# Antibody Fv design against a Devosia DUF4189 protein

The target was a DUF4189 domain-containing protein from unclassified Devosia.

Target sequence: MRQTVLAALLMLAGLLGTMREAVAYTAVAVSGSLAYGFCNNMQSQGEADSCALSYCQQGAADPDTCAIGLRSEPTGNYALAIGGGSWGVAMGQSQADADRDALGYCANSACAVVARWTEGIVRGN

Starting Fv, with heavy and light chains each numbered sequentially: VH: QVQLVQSGAEVKKPGSSVKVSCKASGGTVLLYGISWVRQAPGQGLEWMGSILLIFRTTNYAQKFQGRVTITADESTSTAYMELSSLRSEDTAVYYCARSQNNHLLHWGQGTLVTVSS VL: DIQMTQSPSSVSASVGDRVTITCRASQGIDKGLNWYQQKPGKAPKLLIYAADYLRSGVPSRFSGSGSGTDFTLTISSLQPEDFATYYCQQINSGVTFGQGTKVEIK

Predicted starting complex, target first:
Amino acid sequence: MRQTVLAALLMLAGLLGTMREAVAYTAVAVSGSLAYGFCNNMQSQGEADSCALSYCQQGAADPDTCAIGLRSEPTGNYALAIGGGSWGVAMGQSQADADRDALGYCANSACAVVARWTEGIVRGN
Amino acid sequence: QVQLVQSGAEVKKPGSSVKVSCKASGGTVLLYGISWVRQAPGQGLEWMGSILLIFRTTNYAQKFQGRVTITADESTSTAYMELSSLRSEDTAVYYCARSQNNHLLHWGQGTLVTVSS
Amino acid sequence: DIQMTQSPSSVSASVGDRVTITCRASQGIDKGLNWYQQKPGKAPKLLIYAADYLRSGVPSRFSGSGSGTDFTLTISSLQPEDFATYYCQQINSGVTFGQGTKVEIK
Repeated sequence: MRQTVLAALLMLAGLLGTMREAVAYTAVAVSGSLAYGFCNNMQSQGEADSCALSYCQQGAADPDTCAIGLRSEPTGNYALAIGGGSWGVAMGQSQADADRDALGYCANSACAVVARWTEGIVRGN
Repeated sequence: QVQLVQSGAEVKKPGSSVKVSCKASGGTVLLYGISWVRQAPGQGLEWMGSILLIFRTTNYAQKFQGRVTITADESTSTAYMELSSLRSEDTAVYYCARSQNNHLLHWGQGTLVTVSS
Repeated sequence: DIQMTQSPSSVSASVGDRVTITCRASQGIDKGLNWYQQKPGKAPKLLIYAADYLRSGVPSRFSGSGSGTDFTLTISSLQPEDFATYYCQQINSGVTFGQGTKVEIK
């Protein structure tokens, strides 16, 4: 289902105290060797999880270790940083804040942000 | 909000073992560790070890290797630290802390363990 | 194990003073250095991570600097609530804390 069609349907449906936020699910999977997969804008958490695990498994030298490391429910900007055998994940009020904090938690000069995403009602209209 | 709640204070005899629990709740990041840090009365912080919950990989300080066991039950978001062969020098407050990459972001309330004969 | 040496062991300072605490690693730790504040009877609180990243909600008078082996925590204008013990922590190879620096307000 395309996002623009889903957003339009939700806008038309949600007017009388029964409004629902636009439904978009995210998951991030990480392996023991720090391979990763992420999927956003999914129709359910189960679909997001399966999608993220699949991408992690495709990229990993150790695919059997892929596990869900993040599910994004709060509204916010998210970043994943990897480098120097290290990692960091953060959520921020802005993408710049999320990027900064993810790099900080990664705590190595070789770290780089490898994935960015947003969650919440921001896209609902 | 992330919260960490530890089990209550304990009094132990030398030579016995203690097992402290740490239940984590809240937060959206699932890729986190639980670290154990102790502090003897009037002394500094001493890292004992950690576990990364989703992979159950552990790392122990060399000083405690062979005496400490850190485990986790991810279905209940609870970590455990067991310290064996207790001595009076093990009298301390034991903290758990939720971490990203050993940045100890959220701390439990501490558990006083007193080892006395 | 990487040894972490803090100095000074204690400092007495007045409200408004600039306070500098140093931490030295026995080998290179890149940016893998955190600073914690601990008040009596309470759990430590992370102030600065990755040498110079100020944690959200921490007052801007706190700053960190350094990389490799030599690191500094600075309080630009000491406040009464900054009376505490400060610890550095390396995370590059296992975890090691410095021995602590007690800051007393006089």

All structures and effects on binding were computed with a model, and none was measured.

Mutant 1. Light D30Y replaced an aspartate that lay against target Asn108 and Ser109 and hydrogen-bonded to both the side chain and backbone of Ser109. Predicted affinity fell sharply from that of the starting design, which remained the baseline. The mutant could not be placed reliably on the target. Tyrosine probably could not reproduce the short carboxylate's bonds to this loop.

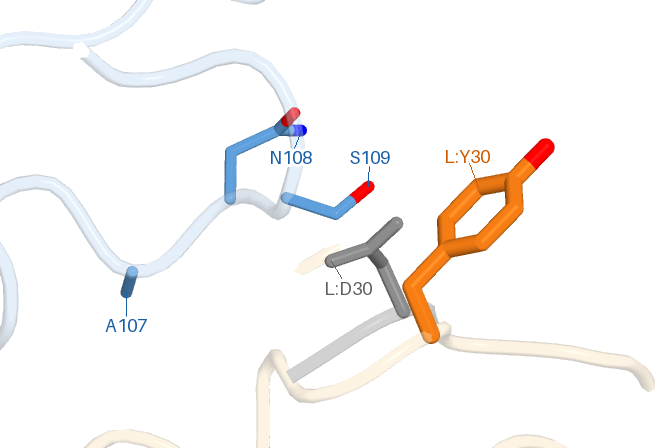
Light D30Y laid onto the earlier pose beside target Ala107, Asn108 and Ser109, with the old side chain gray, the new one orange and target residues blue. Dashes in these pictures mark polar contacts in a single prediction; a bond that most other predictions lack is treated as absent in the text.

Mutant 2. Heavy L31F/Q100P changed a leucine that touched target Val30, Gly69 and Trp87, with a backbone bond to Gly69, and a glutamine that touched target Trp87 and Tyr105 and bonded to the Val89 backbone. The pair was predicted to be harmless but was not kept. Heavy Phe31 met target Gly69 and Leu70, and heavy Pro100 retained only Tyr105. Heavy Ile54 picked up target Val30, Gly69 and Trp87, perhaps offsetting the lost bonds.

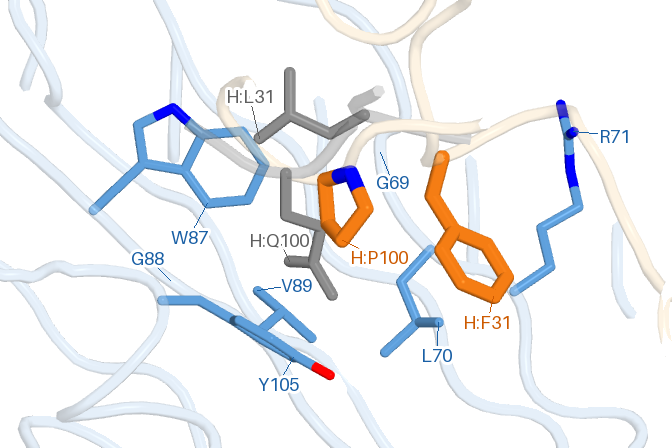
Heavy L31F/Q100P with target Gly69, Leu70, Trp87, Val89 and Tyr105.

Mutant 3. Heavy F55L/N101D was combined with light G32A. Heavy Phe55 had rested on target Ser31 and Ala67, heavy Asn101 had hydrogen-bonded to target Ser86 and the Tyr105 backbone, and light Gly32 had grazed target Ala107. The modelled interface deteriorated badly, leaving no dependable pose. Aspartate lacks asparagine's side-chain hydrogen-bond donor, which may have mattered, but no substitution was isolated.

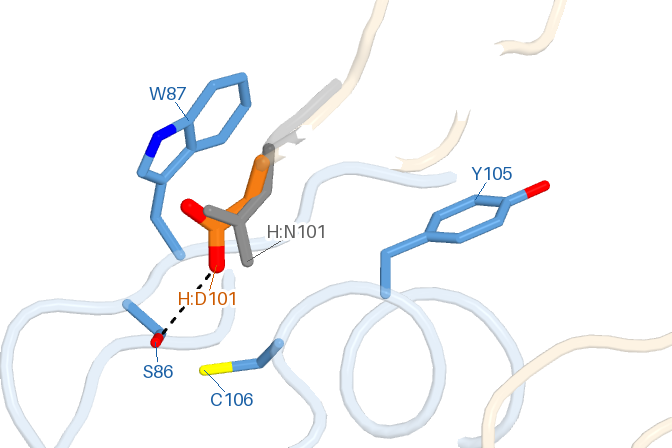
Heavy N101D with target Ser86, Trp87, Tyr105 and Cys106.

Mutant 4. Heavy T28P/N101Y came with light D30G. The old residues had contacted target Pro74, Ser86 and Tyr105, and Asn108 and Ser109, respectively. The set was predicted to be very harmful, and the model found no convincing placement. Removing two hydrogen-bonding side chains at once was a plausible cause.

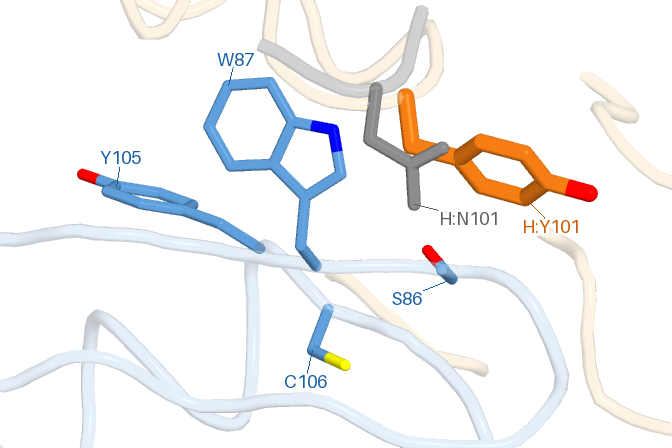
Heavy N101Y with target Ser86, Trp87, Tyr105 and Cys106.

Mutant 5. Heavy H103Q replaced a CDR-H3 histidine that lay against target Tyr105 and bonded to its backbone. Predicted affinity rose, and this mutant became the baseline. The glutamine still touched target Tyr105 but bonded to the Gly104 backbone instead, while heavy Ile54 gained target Ala67 and Ile68. A flexible amide may have reached the helix backbone more comfortably than a ring.

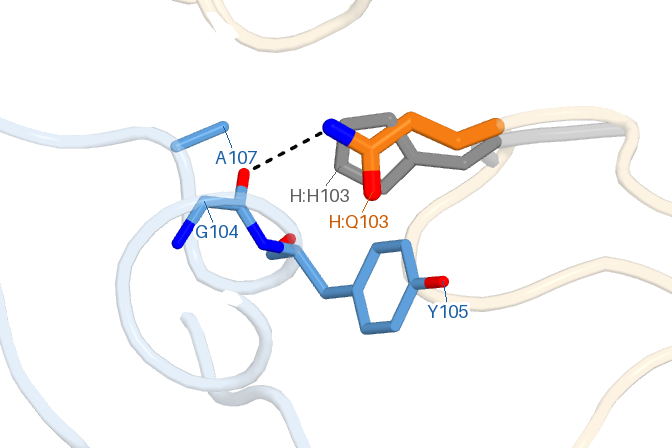
Heavy H103Q with target Gly104, Tyr105 and Ala107.

Mutant 6. Heavy L30Y was joined by light D30G/Y53R. Heavy Leu30 had paired backbone to backbone with target Gly69, light Asp30 had bonded to target Ser109, and light Tyr53 had covered target Arg100 and Gly104. Predicted affinity fell steeply, and no reliable complex emerged. Losing the aspartate's bonds or placing an arginine beside target Arg100 could each have contributed.

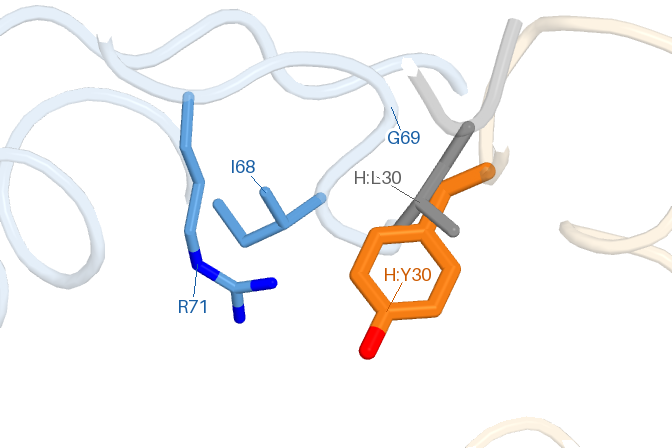
Heavy L30Y with target Ile68, Gly69 and Arg71.

Mutant 7. Heavy Q100V/Q103V removed two glutamines that touched target Tyr105 and bonded to the target backbone at Val89 and Gly104, respectively. The modelled interface was about as good as before, and the baseline stood. Both valines kept target Tyr105, and heavy Val100 also touched target Trp87 and Gly88. Nonpolar contact, together with new bonds from light Tyr49 and Leu54 to target Arg100, may have compensated for the lost amides.

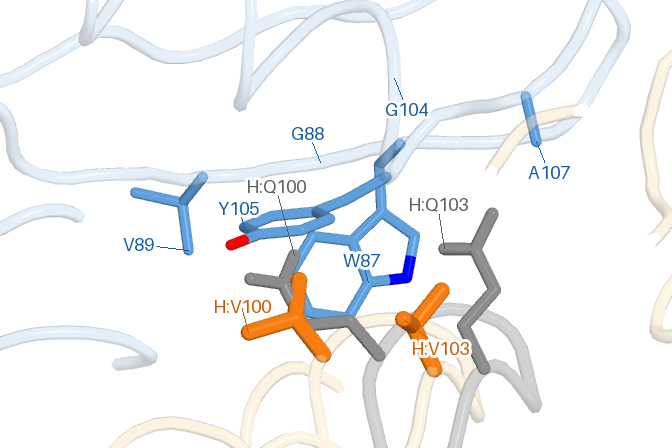
Heavy Q100V/Q103V with target Trp87, Gly88, Val89, Gly104 and Tyr105.

Mutant 8. Heavy L52I altered a CDR-H2 leucine that only brushed target Trp87. Predicted affinity held level, and the substitution was dropped. The isoleucine made no lasting contact, suggesting that this position contributed little directly.

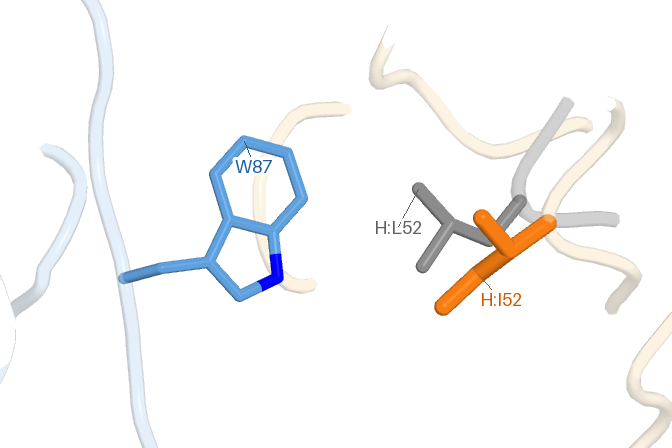
Heavy L52I with target Trp87.

Mutant 9. Heavy Y32T and light Y53Q removed two tyrosines, the first marginally touching target Trp87 and the second lying on target Arg100 and Gly104. Together they were predicted to be harmful. Neither replacement held a contact, and heavy Leu30 lost its backbone bond to target Gly69. The light-chain ring had made more contact and may have been the greater loss, although the two were not separated.

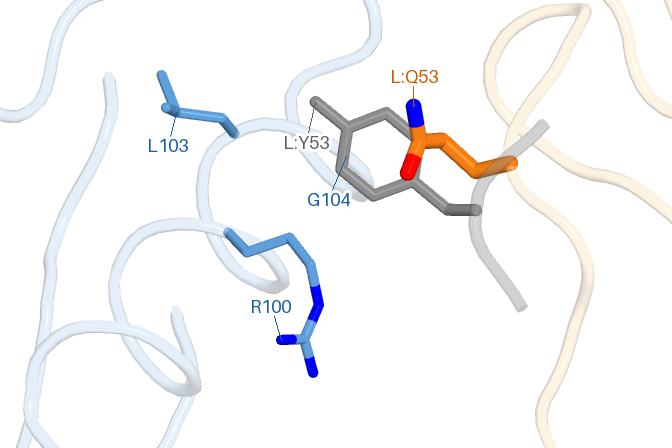
Light Y53Q with target Arg100, Leu103 and Gly104.

Mutant 10. Heavy F55N/N101Y was paired with light Y49F. Heavy Phe55 had touched target Val30 and Ser31, heavy Asn101 had bonded to target Ser86 and the Tyr105 and Cys106 backbones, and light Tyr49 had bonded to target Asp101. The modelled interface deteriorated. Heavy Tyr101 lay on target Trp87, Gly88 and Tyr105 and bonded to the Val89 backbone, while heavy Asn55 scarcely reached target Ala67. Light Phe49 still rested on target Gly104 and Tyr105 but had no hydroxyl for Asp101. The new contacts apparently did not repay the lost bonds, which included both backbone bonds to target Gly69.

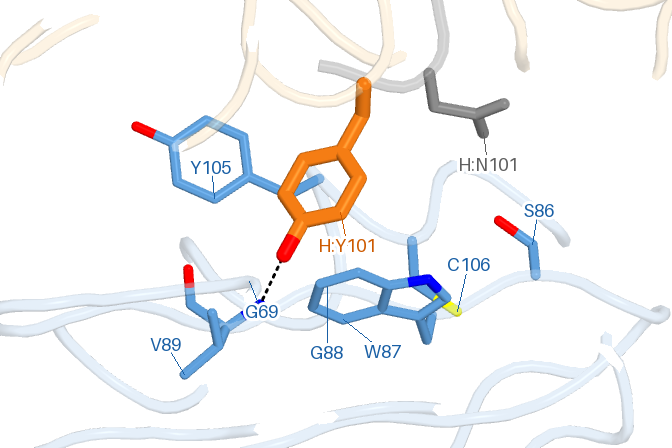
Heavy N101Y with target Ser86, Trp87, Gly88, Val89, Tyr105 and Cys106.

Mutant 11. Light D30Y was tried on the baseline carrying heavy Gln103, where the aspartate still touched target Asn108 and bonded to Ser109. Once more, predicted affinity fell a long way. This time the tyrosine could be seen resting on target Ser109 without either hydrogen bond, suggesting that bulk could not stand in for the polar pairing.

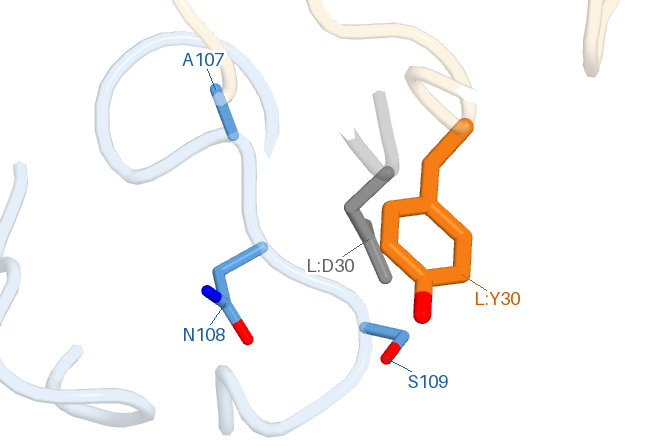
Light D30Y with target Ala107, Asn108 and Ser109.

Mutant 12. Heavy V29Y and light L54E changed a valine touching target Leu70 and a leucine at the fringe of target Arg100. The modelled interface improved, and both were carried into the baseline. Heavy Tyr29 still touched target Leu70 and light Glu54 still only grazed target Arg100, so the contacts did not explain the gain. A larger ring surface or long-range charge attraction might have helped.

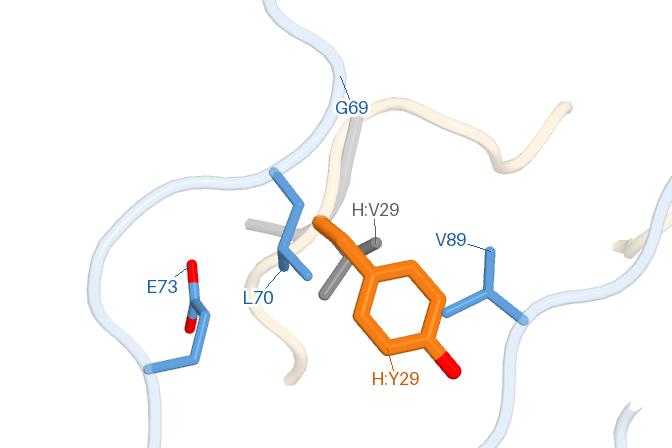
Heavy V29Y with target Gly69, Leu70, Glu73 and Val89.

Mutant 13. Light D30I put a branched hydrophobic residue in place of the aspartate that contacted target Asn108 and Ser109. It was predicted to be harmful. The isoleucine made no persistent contact, consistent with this loop needing a hydrogen-bonding partner.

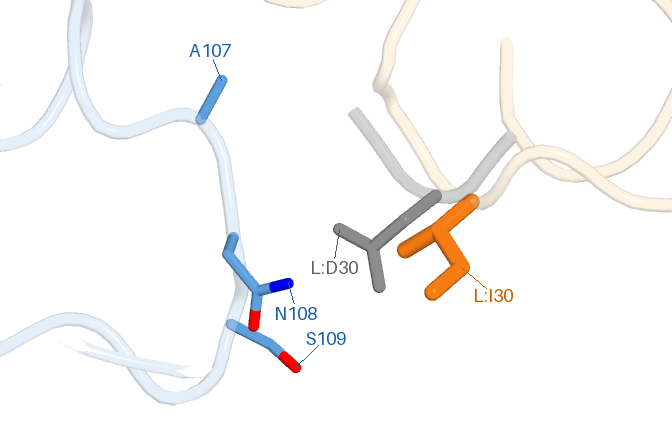
Light D30I with target Ala107, Asn108 and Ser109.

Mutant 14. Light S56Q lengthened a CDR-L2 residue that had no stable contact with the target. Predicted affinity was essentially unchanged, and the baseline kept serine. The glutamine also stayed clear of the target, so the position probably lay outside the interface.

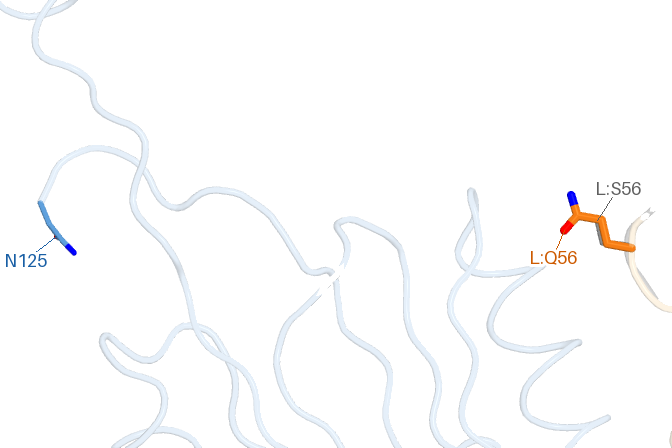
Light S56Q with target Asn125.

Mutant 15. Light K31Y/Y53K exchanged a lysine that skimmed target Ala107 and Ser109 and the tyrosine lying on target Arg100 and Gly104. Predicted affinity fell. Light Tyr31 rested on target Ser109, while light Lys53 kept Gly104 but lost Arg100. As in mutants 6 and 9, losing the ring at light position 53 was a possible cause, here perhaps compounded by like charges.

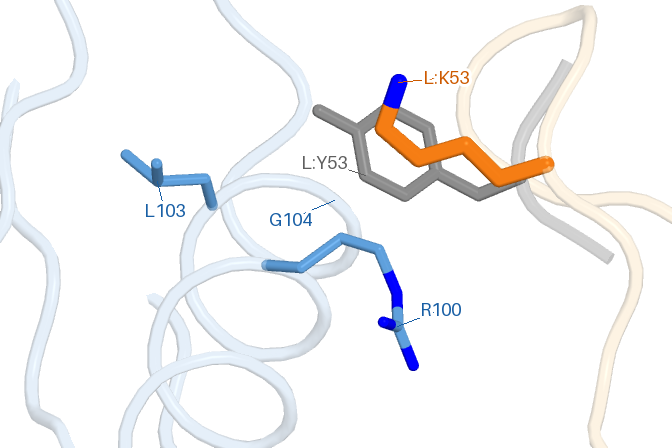
Light Y53K with target Arg100, Leu103 and Gly104.

Mutant 16. Heavy L31V/I54V/F55A shrank three hydrophobic side chains. Heavy Leu31 had touched target Gly69, Trp87 and Val89, with a backbone bond to Gly69. Heavy Ile54 had covered target Ala67 to Gly69, and heavy Phe55 target Val30 to Gly32. The combination was predicted to be helpful and became the baseline. Heavy Val31 now lay along target Gly69 to Arg71, heavy Val54 touched target Ile68 and Arg71, and heavy Ala55 just reached target Ala67. Target Arg71 also gained a backbone bond with heavy Leu30 and a salt bridge with framework heavy Glu74. The smaller side chains may jointly have let the loops settle differently along this strand.

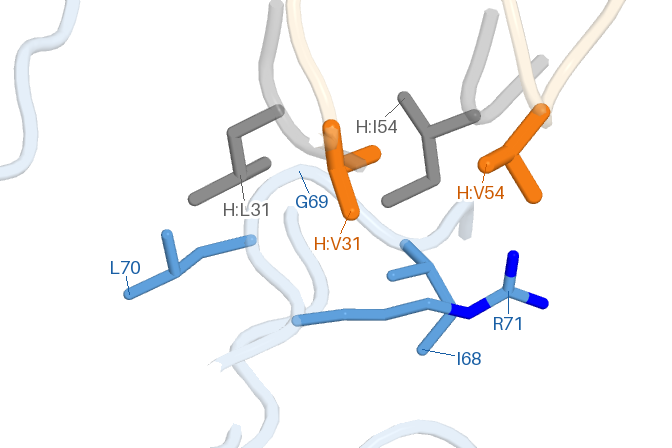
Heavy L31V/I54V, with the old binder laid onto the new pose, beside target Ile68, Gly69, Leu70 and Arg71.

Mutant 17. Light D30G/K31Q replaced the aspartate bonded to target Ser109 and the lysine resting on that same residue. The modelled interface deteriorated severely. Neither new residue kept a contact, and the pose shifted, separating heavy Thr28 from target Pro74, heavy Val54 from target Arg71 and light Ala50 from target Gly104. The grip on Ser109 may therefore have helped orient the whole Fv.

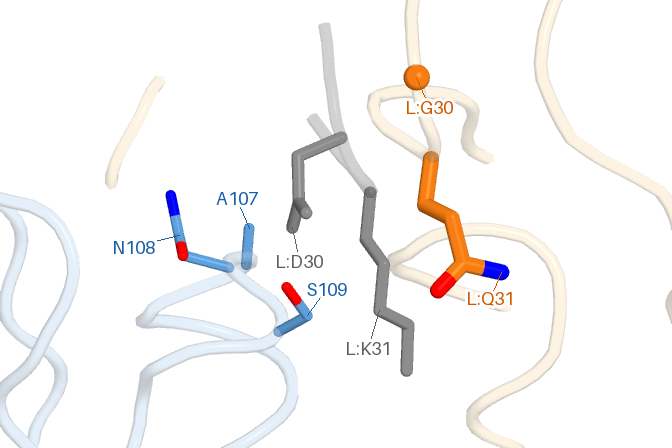
Light D30G/K31Q with target Ala107, Asn108 and Ser109.

The best design was mutant 16, carrying heavy V29Y/L31V/I54V/F55A/H103Q and light L54E. Its predicted affinity was far above that of the start, although confidence in the modelled interface was only moderate.

Final sequence: VH: QVQLVQSGAEVKKPGSSVKVSCKASGGTYLVYGISWVRQAPGQGLEWMGSILLVARTTNYAQKFQGRVTITADESTSTAYMELSSLRSEDTAVYYCARSQNNQLLHWGQGTLVTVSS VL: DIQMTQSPSSVSASVGDRVTITCRASQGIDKGLNWYQQKPGKAPKLLIYAADYERSGVPSRFSGSGSGTDFTLTISSLQPEDFATYYCQQINSGVTFGQGTKVEIK

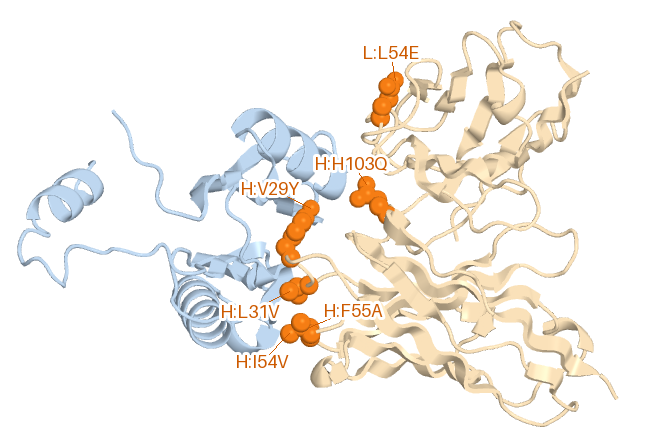
The final complex, with the target pale blue, the binder pale orange and side chains that differ from the start shown as orange spheres.

The predictions most clearly favored light Asp30, a short polar side chain bonding to target Ser109. Tyrosine and isoleucine were each unfavorable there alone, as was every combination containing glycine.

Along the target helix from Arg100 to Cys106, they favored heavy Gln103 over histidine, with heavy Gln100 and Leu105 also resting on target Tyr105. Valines at heavy 100 and 103 were tolerated together. Heavy Asn101 bridging target Ser86 and Tyr105, light Tyr49 bonding to target Asp101, and light Tyr53 covering target Arg100 and Gly104 all appeared worth keeping, though they were replaced only in combinations.

At the target strand from Ala67 to Arg71, the predictions favored small hydrophobic residues at heavy 31, 54 and 55 as a set, with heavy Glu74 and the Leu30 backbone engaging target Arg71. Heavy Tyr29 and light Glu54 were favored as a pair. The changes to avoid, on these predictions, were stripping the hydrogen bonds to target Ser109 and, less certainly, replacing heavy Asn101 or putting a positive charge opposite target Arg100.